Designing an antibody Fv against a Paenibacillus LytTR domain

How can antibody loops hold a largely helical surface that mixes long, positively charged side chains with polar and greasy ones? Burying a charge costs it its water, so a binder must supply polar partners while fitting the nonpolar surface alongside. The target is a LytTR family transcriptional regulator DNA-binding domain-containing protein from Paenibacillus, possibly just one domain of it. All structures here are modeled, and every binding effect is a prediction, not a measurement.

Target sequence: MFLSLTKDVEGKSGFYQIKPDDVLYLSHEDGRVLFHLKNEEYTALGSLKYFYAALNASGYRYEKVDRNTVVNMDNVVLIDQNRGMLYFDEKISPYSKSCTIALTNYRSIVKQIMAINPSLIIN

Starting design: VH: EVQLVESGGGLVQPGGSLRLSCAASGYTIDDYIMNWVRQAPGKGLEWMGWINAAANTIIYADSVKGRFTFSLDTSKSTAYLQMNSLRAEDTAVYYCARDKHNDPIAYWGQGTLVTVSS VL: DIQMTQSPSSLSASVGDRVTITCKASQNVFFLFAWYQQKPGKAPKALIYSIENLHSGVPYRFSGSGSGTDFTLTISSLQPEDFATYYCQQALYLLDTFGQGTKVEIK

Modelled complex:
């Protein structure tokens, strides 16, 4: 399956065809949804609630991990307990893409990701 | 007030099946994780897994995976534990127990005894 | 699997004694660590969550401490109603595990 996304909210970039498998996480900013990939970002108009529901109904495994953040659980590789952060690579730098994990749902989020990725690194 | 009441325990032969019920009141059953924990006579506590309706996920401990099934009926506010292919080592008191946000296993039912013997 | 080892397995104590129970995890369990109390013939009761936080209605004579792999439950002045079996639990990893239990008996 592919998503048709743009690089700007005005649609001037035209559409790009994006596999949901390649998305690391979604964030919500100023009435738009950002789709964060390893080296790229794309946009769509709408809400995290809409894309969360549509992606999960389509057989993908996305979860709300913090306010305004939805993660593709299949791409999570590492959780840093001390910082309350999840990462999509084993080698972390200050520029690595990451998401915060809300403490209110921490046990549920971590167990869901562990069920998907038995090799999940927890520091 | 959160209350959990297990029922359906009894005597069953090895190889048999039994379904336990956990009637939940005082909250909306799909909003919280429901755990199943058992305790063999004179032994400690064994976590068997949980059902998380909000995340559409179920985790089973290795000792019961493939033989036991967790489910919820939200219209009846009831959790179910279906046990198949029962063995003597499944003899235990079975508890349903609910998390309280990040507080693991905060609320416990009274338990129901399952005895598996010839 | 994460193994949780309690010490001692049992102890005898008098009313008013200070009682200490330890629990050691085979790996770091961070803050997802809890204590439970179980009286004979009763369901377990949650005592402490997140290492040191008392559940509602739990007397202040109970306290929890520790970090990482080493945890302690302390009863500052043992009361008659405190004779029970106590279990530690890690709740971080995929499969929750309980300690084997510590039975506290009246001398």
């Amino acid at each position: 399956m592919f998503l048709s996304l743009t690089k700007d909210v005005e649609g001037k970039s035209g559409f790009y065809q994006i596999k949901p498998d390649d998305v690391l996480y979604l964030s919500h900013e100023d009435g738009r949804v950002l789709f964060h990939l390893k080296n790229e970002e794309y946009t769509a108009l709408g809400s995290l609630k809409y894309f969360y529901a549509a992606l999960n109904a389509s057989g993908y495994r996305y979860e709300k991990v913090d306010r305004n953040t939805v993660v593709n659980m299949d791409n999570v590789v590492l959780i840093d307990q001390n910082r309350g952060m999840l990462y999509f690579d084993e080698k972390i730098s200050p520029y690595s893409k990451s998401c915060t994990i809300a403490l209110t749902n921490y046990r549920s989020i971590v167990k869901q990701i562990m069920a998907i990725n038995p090799s999940l690194i927890i520091n | 007030e959160v209350q959990l009441v297990e029922s359906g325990g009894g005597l069953v032969q090895p190889g048999g099946s039994l379904r336990l019920s956990c009637a939940a009141s005082g909250y909306t059953i799909d909003d919280y994780i429901m755990n199943w924990v058992r305790q063999a006579p004179g032994k400690g506590l064994e976590w068997m897994g949980w059902i998380n309706a909000a995340a559409n996920t179920i985790i089973y401990a290795d000792s019961v995976k493939g033989r036991f099934t967790f489910s919820l009926d939200t219209s009846k506010s009831t959790a179910y534990l279906q046990m198949n292919s029962l063995r003597a080592e499944d003899t235990a008191v079975y508890y349903c127990a609910r998390d309280k946000h990040n507080d693991p296993i905060a609320y416990w039912g009274q338990g129901t005894l399952v005895t598996v013997s010839s | 699997d994460i193994q949780m080892t309690q010490s001692p397995s049992s102890l005898s104590a008098s009313v008013g004694d200070r009682v200490t129970i330890t629990c050691k995890a085979s790996q770091n369990v961070f803050f997802l660590f809890a204590w439970y109390q179980q009286k004979p013939g009763k369901a377990p009761k949650a005592l402490i969550y997140s290492i040191e936080n008392l559940h509602s209605g739990v007397p202040y004579r109970f306290s929890g401490s520790g970090s990482g792999t080493d945890f302690t439950l302390t009863i500052s002045s043992l009361q008659p109603e405190d004779f029970a079996t106590y279990y530690c639990q890690q709740a971080l990893y995929l499969l929750d595990t309980f300690g084997q239990g510590t039975k506290v008996e009246i001398k």

Numbering is sequential along each chain. Binder residues are marked VH or VL, and unmarked residues belong to the target. Each mutant is made from and compared with the current lead, initially the starting design.

1. What happens with phenylalanine in place of VL Leu32 and isoleucine in place of VL Leu95? Result: The pair is predicted to be strongly deleterious. VL Leu32, in CDR-L1, rests against Tyr106 and Arg107, while VL Leu95, in CDR-L3, only grazes Lys111. The mutant cannot be placed reliably on the target. A rigid ring may crowd the helix, but either edit could be responsible.

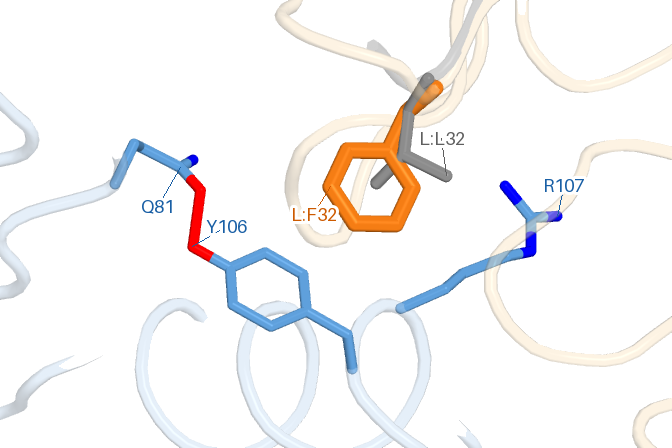
Phenylalanine in place of VL Leu32 near target Gln81, Tyr106 and Arg107, with the old side chain gray, the new one orange and target residues blue. Throughout, dashed lines are the polar contacts of just the one model drawn; only those that persist from model to model count as bonds in the text.

2. How does CDR-L3 fare with histidine in place of VL Leu92 and phenylalanine in place of VL Leu95? Result: This mutant scores far below the current lead. VL Leu92 lies loosely among Gln81, Tyr106, Val110, Lys111 and Met114. No dependable complex emerges, though a polar ring plausibly suits these largely greasy surroundings less well than leucine.

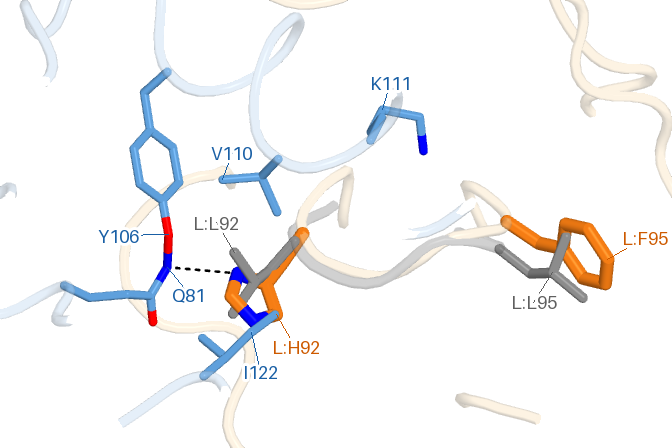
Histidine in place of VL Leu92 and phenylalanine in place of VL Leu95, with target Gln81, Tyr106, Val110, Lys111 and Ile122.

3. What about phenylalanine in place of VL Leu92 with proline in place of VL Asp96? Result: A large loss is predicted, and the binding geometry is uncertain. VL Asp96, in CDR-L3, forms salt bridges with Arg107 and Lys111. Proline removes that charge and constrains the backbone, a likely cause, although the phenylalanine may contribute.

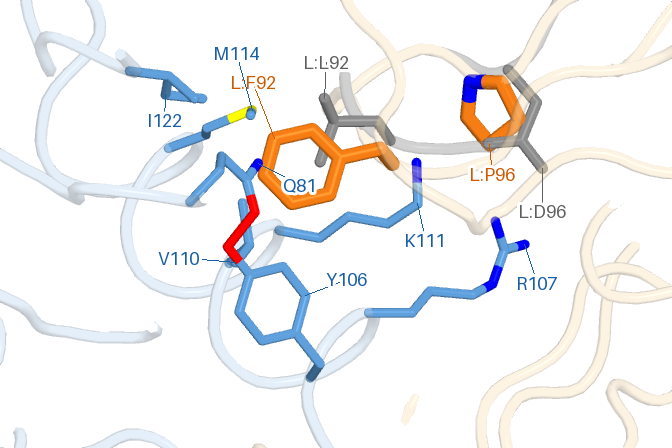
Phenylalanine in place of VL Leu92 and proline in place of VL Asp96, with target Tyr106, Arg107, Val110 and Lys111.

4. How does CDR-H3 respond to aspartate in place of VH His101 and glycine in place of VH Asn102? Result: The pair is predicted to improve binding. VH 101 brushes Thr104 both before and after. VH Asn102 leans on Leu103 and hydrogen-bonds to the backbone of Leu103 and Arg107, whereas glycine only skims this region. Elsewhere, VL Leu92 settles against Val110, while VH Ile33 loosens from Ser108 and VH Pro104 from Arg107. These contacts do not explain the gain; added negative charge or an easier loop turn might. Both edits carry forward into the current lead.

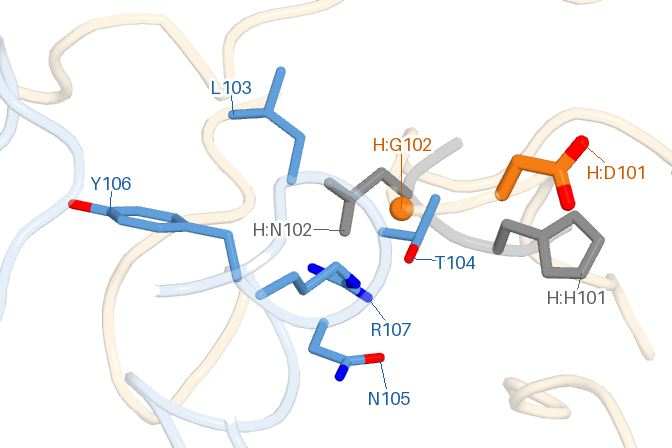
Aspartate in place of VH His101 and glycine in place of VH Asn102, with target Leu103, Thr104, Asn105, Tyr106 and Arg107.

5. What follows from serine in place of VH Asp99 and valine in place of VL Leu94? Result: Predicted binding is severely impaired. VH Asp99, in CDR-H3, makes a salt bridge to Arg107. VL Leu94, in CDR-L3, covers Met114 and Ala115 and hydrogen-bonds through its backbone to Lys111. The mutant's placement is unresolved, but serine lacks the charge and valine has less reach, so both could cost something.

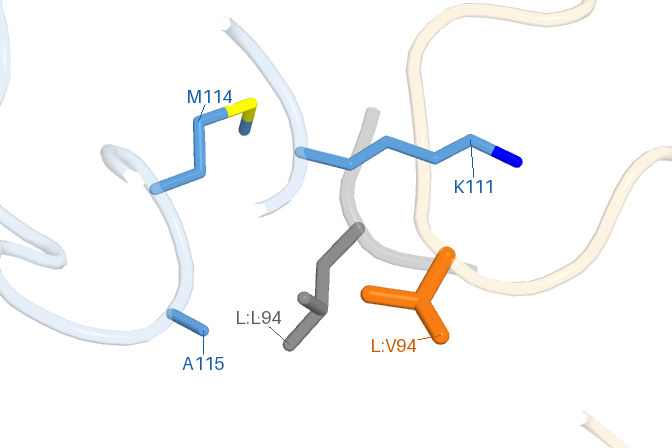
Valine in place of VL Leu94, with target Lys111, Met114 and Ala115.

6. What is the effect of arginine in place of VH Ala55 and aspartate in place of VL Leu32? Result: The mutant scores far below the current lead, without a trustworthy model of the complex. VH Ala55, in CDR-H2, sits lightly by Glu63, Ser108 and Gln112, and VL Leu32 lies against Arg107. Each new charge has an opposite one nearby, yet proximity alone may not repay lost water or lost nonpolar contact.

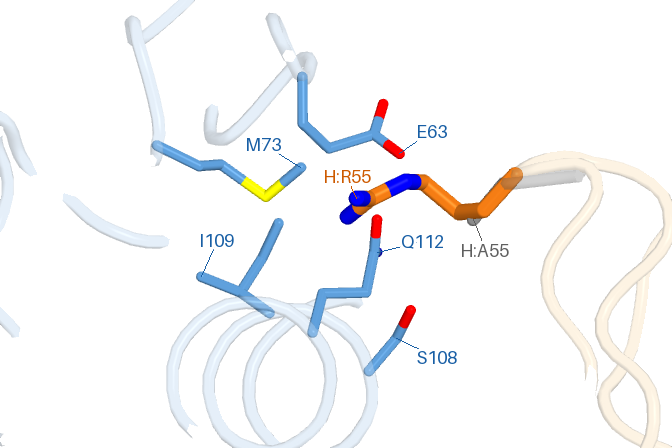
Arginine in place of VH Ala55, with target Glu63, Ser108, Ile109 and Gln112.

7. Suppose aspartate goes in place of VH Pro104 and tryptophan in place of VL Leu95? Result: These edits are predicted to be highly deleterious. VH Pro104, in CDR-H3, has only glancing contact with Arg107, as VL Leu95 does with Lys111. Such light contacts do not explain why the mutant finds no settled orientation. Either original residue may help shape its loop.

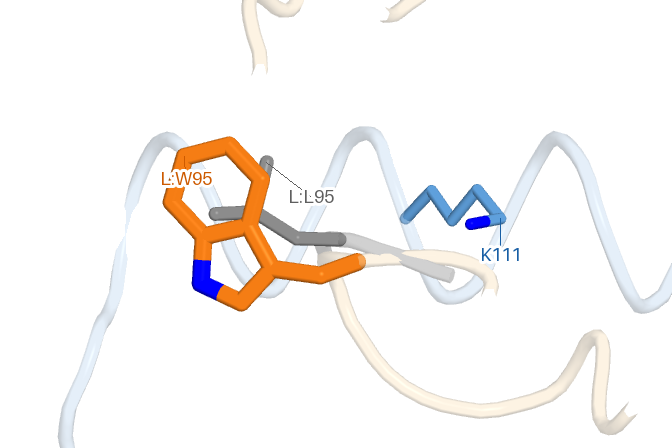
Tryptophan in place of VL Leu95, with target Lys111.

8. How does tyrosine in place of VH Asn52 combine with aspartate in place of VH Pro104? Result: The combination brings a large predicted loss and no reliable binding mode. VH Asn52, in CDR-H2, hydrogen-bonds to Ser108, which a much longer tyrosine may be unable to do. Aspartate at VH 104 recurs from mutant 7, making it suspect without isolating it.

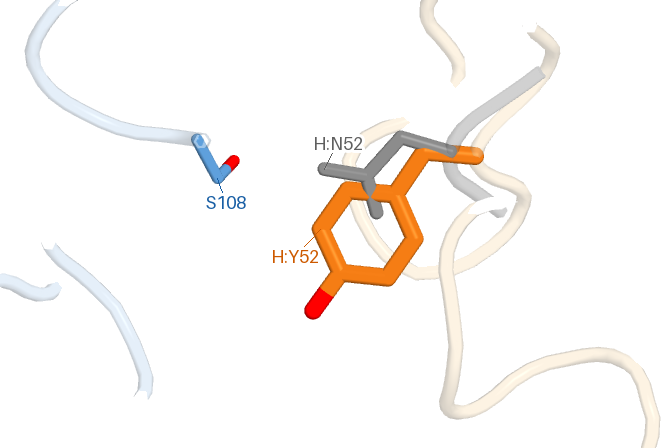
Tyrosine in place of VH Asn52, with target Ser108.

9. What comes of aspartate in place of VH Ile59 and asparagine in place of VH Asp101? Result: The pair is predicted to impair binding greatly. VH Ile59, in CDR-H2, lies against Lys111, and VH Asp101 just reaches Thr104. The new contacts cannot be modeled with confidence. Lysine has a hydrocarbon stem as well as a charged tip, so isoleucine may be the better neighbour here; neutralizing VH 101 could also matter.

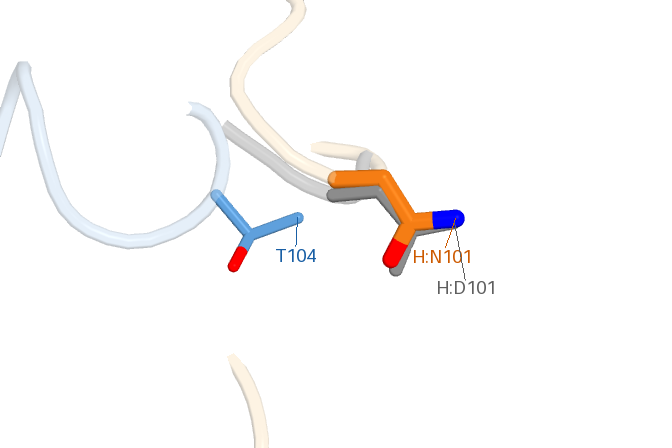
Asparagine in place of VH Asp101, with target Thr104.

10. And threonine in place of VH Asp101 with tyrosine in place of VL Leu92? Result: This mutant scores well below the current lead, by a large margin. In that lead, VL Leu92 nestles against Val110 and Ile122. Tyrosine may be too bulky there, and threonine removes a negative charge beside Thr104. With the complex poorly defined, neither explanation can be checked.

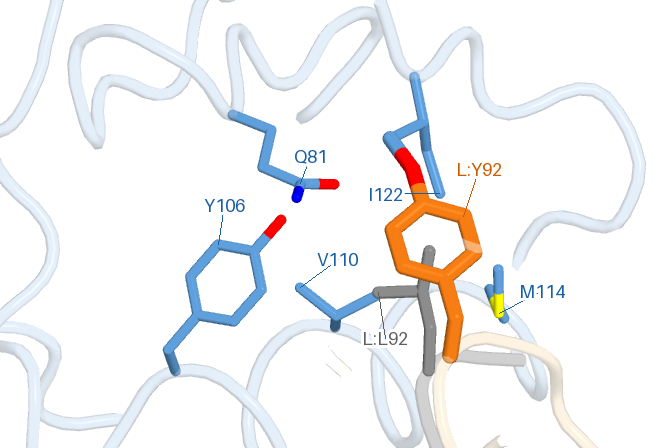
Tyrosine in place of VL Leu92, with target Gln81, Tyr106, Val110, Met114 and Ile122.

11. What do histidine in place of VH Gly102 and tryptophan in place of VL Leu92 do? Result: They are predicted to be very deleterious, and no clear docking arrangement appears. VH Gly102 passes close to Leu103, Thr104 and Arg107. A ring there could hinder the loop's approach, while tryptophan could overfill the space by Val110 and Ile122.

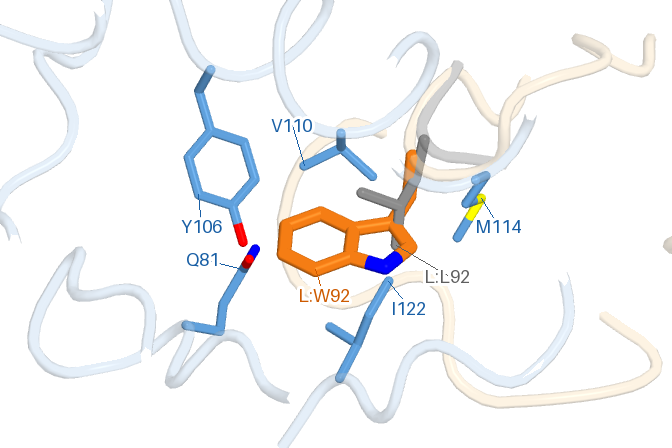
Tryptophan in place of VL Leu92, with target Gln81, Tyr106, Val110, Met114 and Ile122.

12. How does the design take tryptophan in place of VH Asp99 and proline in place of VL Tyr93? Result: The prediction is a steep loss. Tryptophan cannot keep the salt bridge to Arg107. VL Tyr93, in CDR-L3, contacts Met114 and Ile122 and makes a backbone hydrogen bond to Lys111; proline removes the aromatic ring and may distort that backbone. The mutant's position on the target remains in doubt.

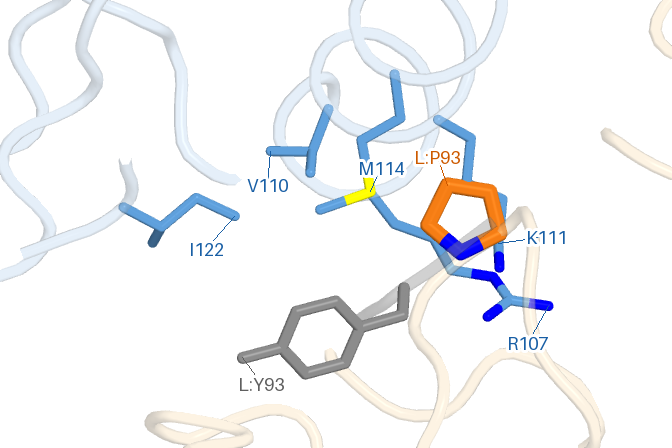
Proline in place of VL Tyr93, with target Arg107, Val110, Lys111, Met114 and Ile122.

13. What happens with proline in place of VH Asp101 and methionine in place of VL Leu92? Result: The mutant scores far below the current lead and lacks a credible bound structure. Methionine stays hydrophobic beside Val110 and Ile122, so leucine's branched shape may matter. Alternatively, proline may bend CDR-H3 badly near Thr104, or the lost charge may be the cause.

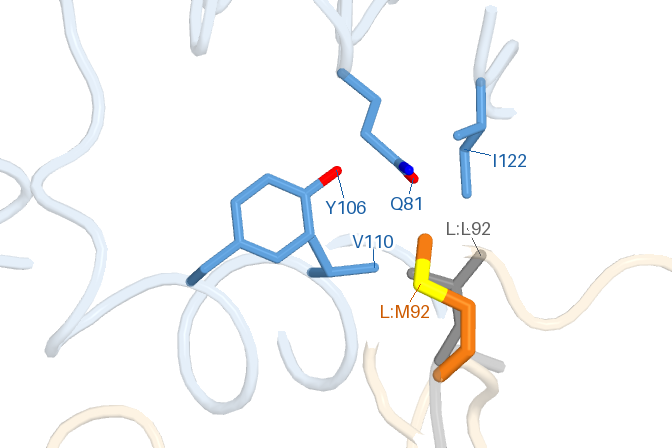
Methionine in place of VL Leu92, with target Gln81, Tyr106, Val110 and Ile122.

14. What about aspartate in place of VH Ile33 and glycine in place of VL Ala91? Result: A large gain is predicted. VH Ile33, in CDR-H1, scarcely meets Ser108, whereas aspartate hydrogen-bonds to it. In CDR-L3, glycine gives up alanine's packing against Arg107 but keeps the backbone hydrogen bond. VH Asn52 switches its hydrogen bond from Ser108 to Gln112, VH Ile59 gains Ala115 and VH Asp101 closes on Thr104, while VL Leu92 eases off Val110. A polar partner for serine and more room for arginine may both help, but their shares are unknown. Both edits are kept.

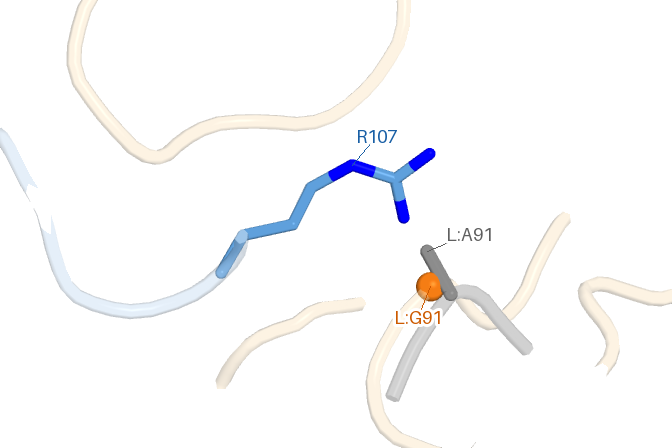
Glycine in place of VL Ala91, with target Arg107.

Mutant 14 is the best design overall and scores far above the start, with a confidently modeled interface. It carries VH Asp33, VH Asp101, VH Gly102 and VL Gly91.

Final design: VH: EVQLVESGGGLVQPGGSLRLSCAASGYTIDDYDMNWVRQAPGKGLEWMGWINAAANTIIYADSVKGRFTFSLDTSKSTAYLQMNSLRAEDTAVYYCARDKDGDPIAYWGQGTLVTVSS VL: DIQMTQSPSSLSASVGDRVTITCKASQNVFFLFAWYQQKPGKAPKALIYSIENLHSGVPYRFSGSGSGTDFTLTISSLQPEDFATYYCQQGLYLLDTFGQGTKVEIK

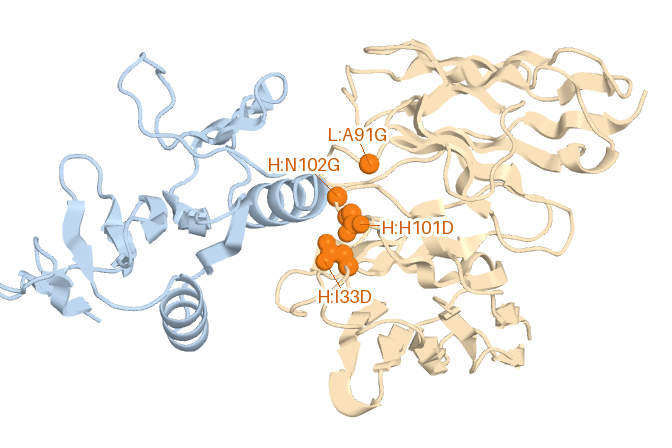
The whole final complex, with the target pale blue, the binder pale orange and side chains that differ from the start as orange spheres.

What does this target want? The predictions favor acidic and polar partners for Arg107 and Lys111. VH Asp99 pairs with Arg107 and VL Asp96 with both, supported by hydrogen bonds from VH Asn35 and the backbones of VL Gly91, VL Tyr93 and VL Leu94. Short polar side chains suit VH 33 and VH 52, facing Ser108 and Gln112. Near Thr104, the models favor aspartate at VH 101 and glycine at VH 102, whose backbone hydrogen-bonds to that of Thr104 in the final complex.

Around these, the predictions favor nonpolar cover: VH Trp50 and VH Ile59 over Lys111, VH Pro104 and VL Leu32 against Arg107, VL Phe30 by Gln81 and Asn123, VL Phe31 by Leu103 and Tyr106, and VL Leu94 on Met114 and Ala115. They disfavor removing the salt-bridging aspartates, replacing VL Leu92 or VL Leu95, introducing prolines into these loops, and putting aspartate at VL 32, VH 59 or VH 104 merely because a positive charge is close. Every edit comes paired with another, so each preference for a single position remains an inference.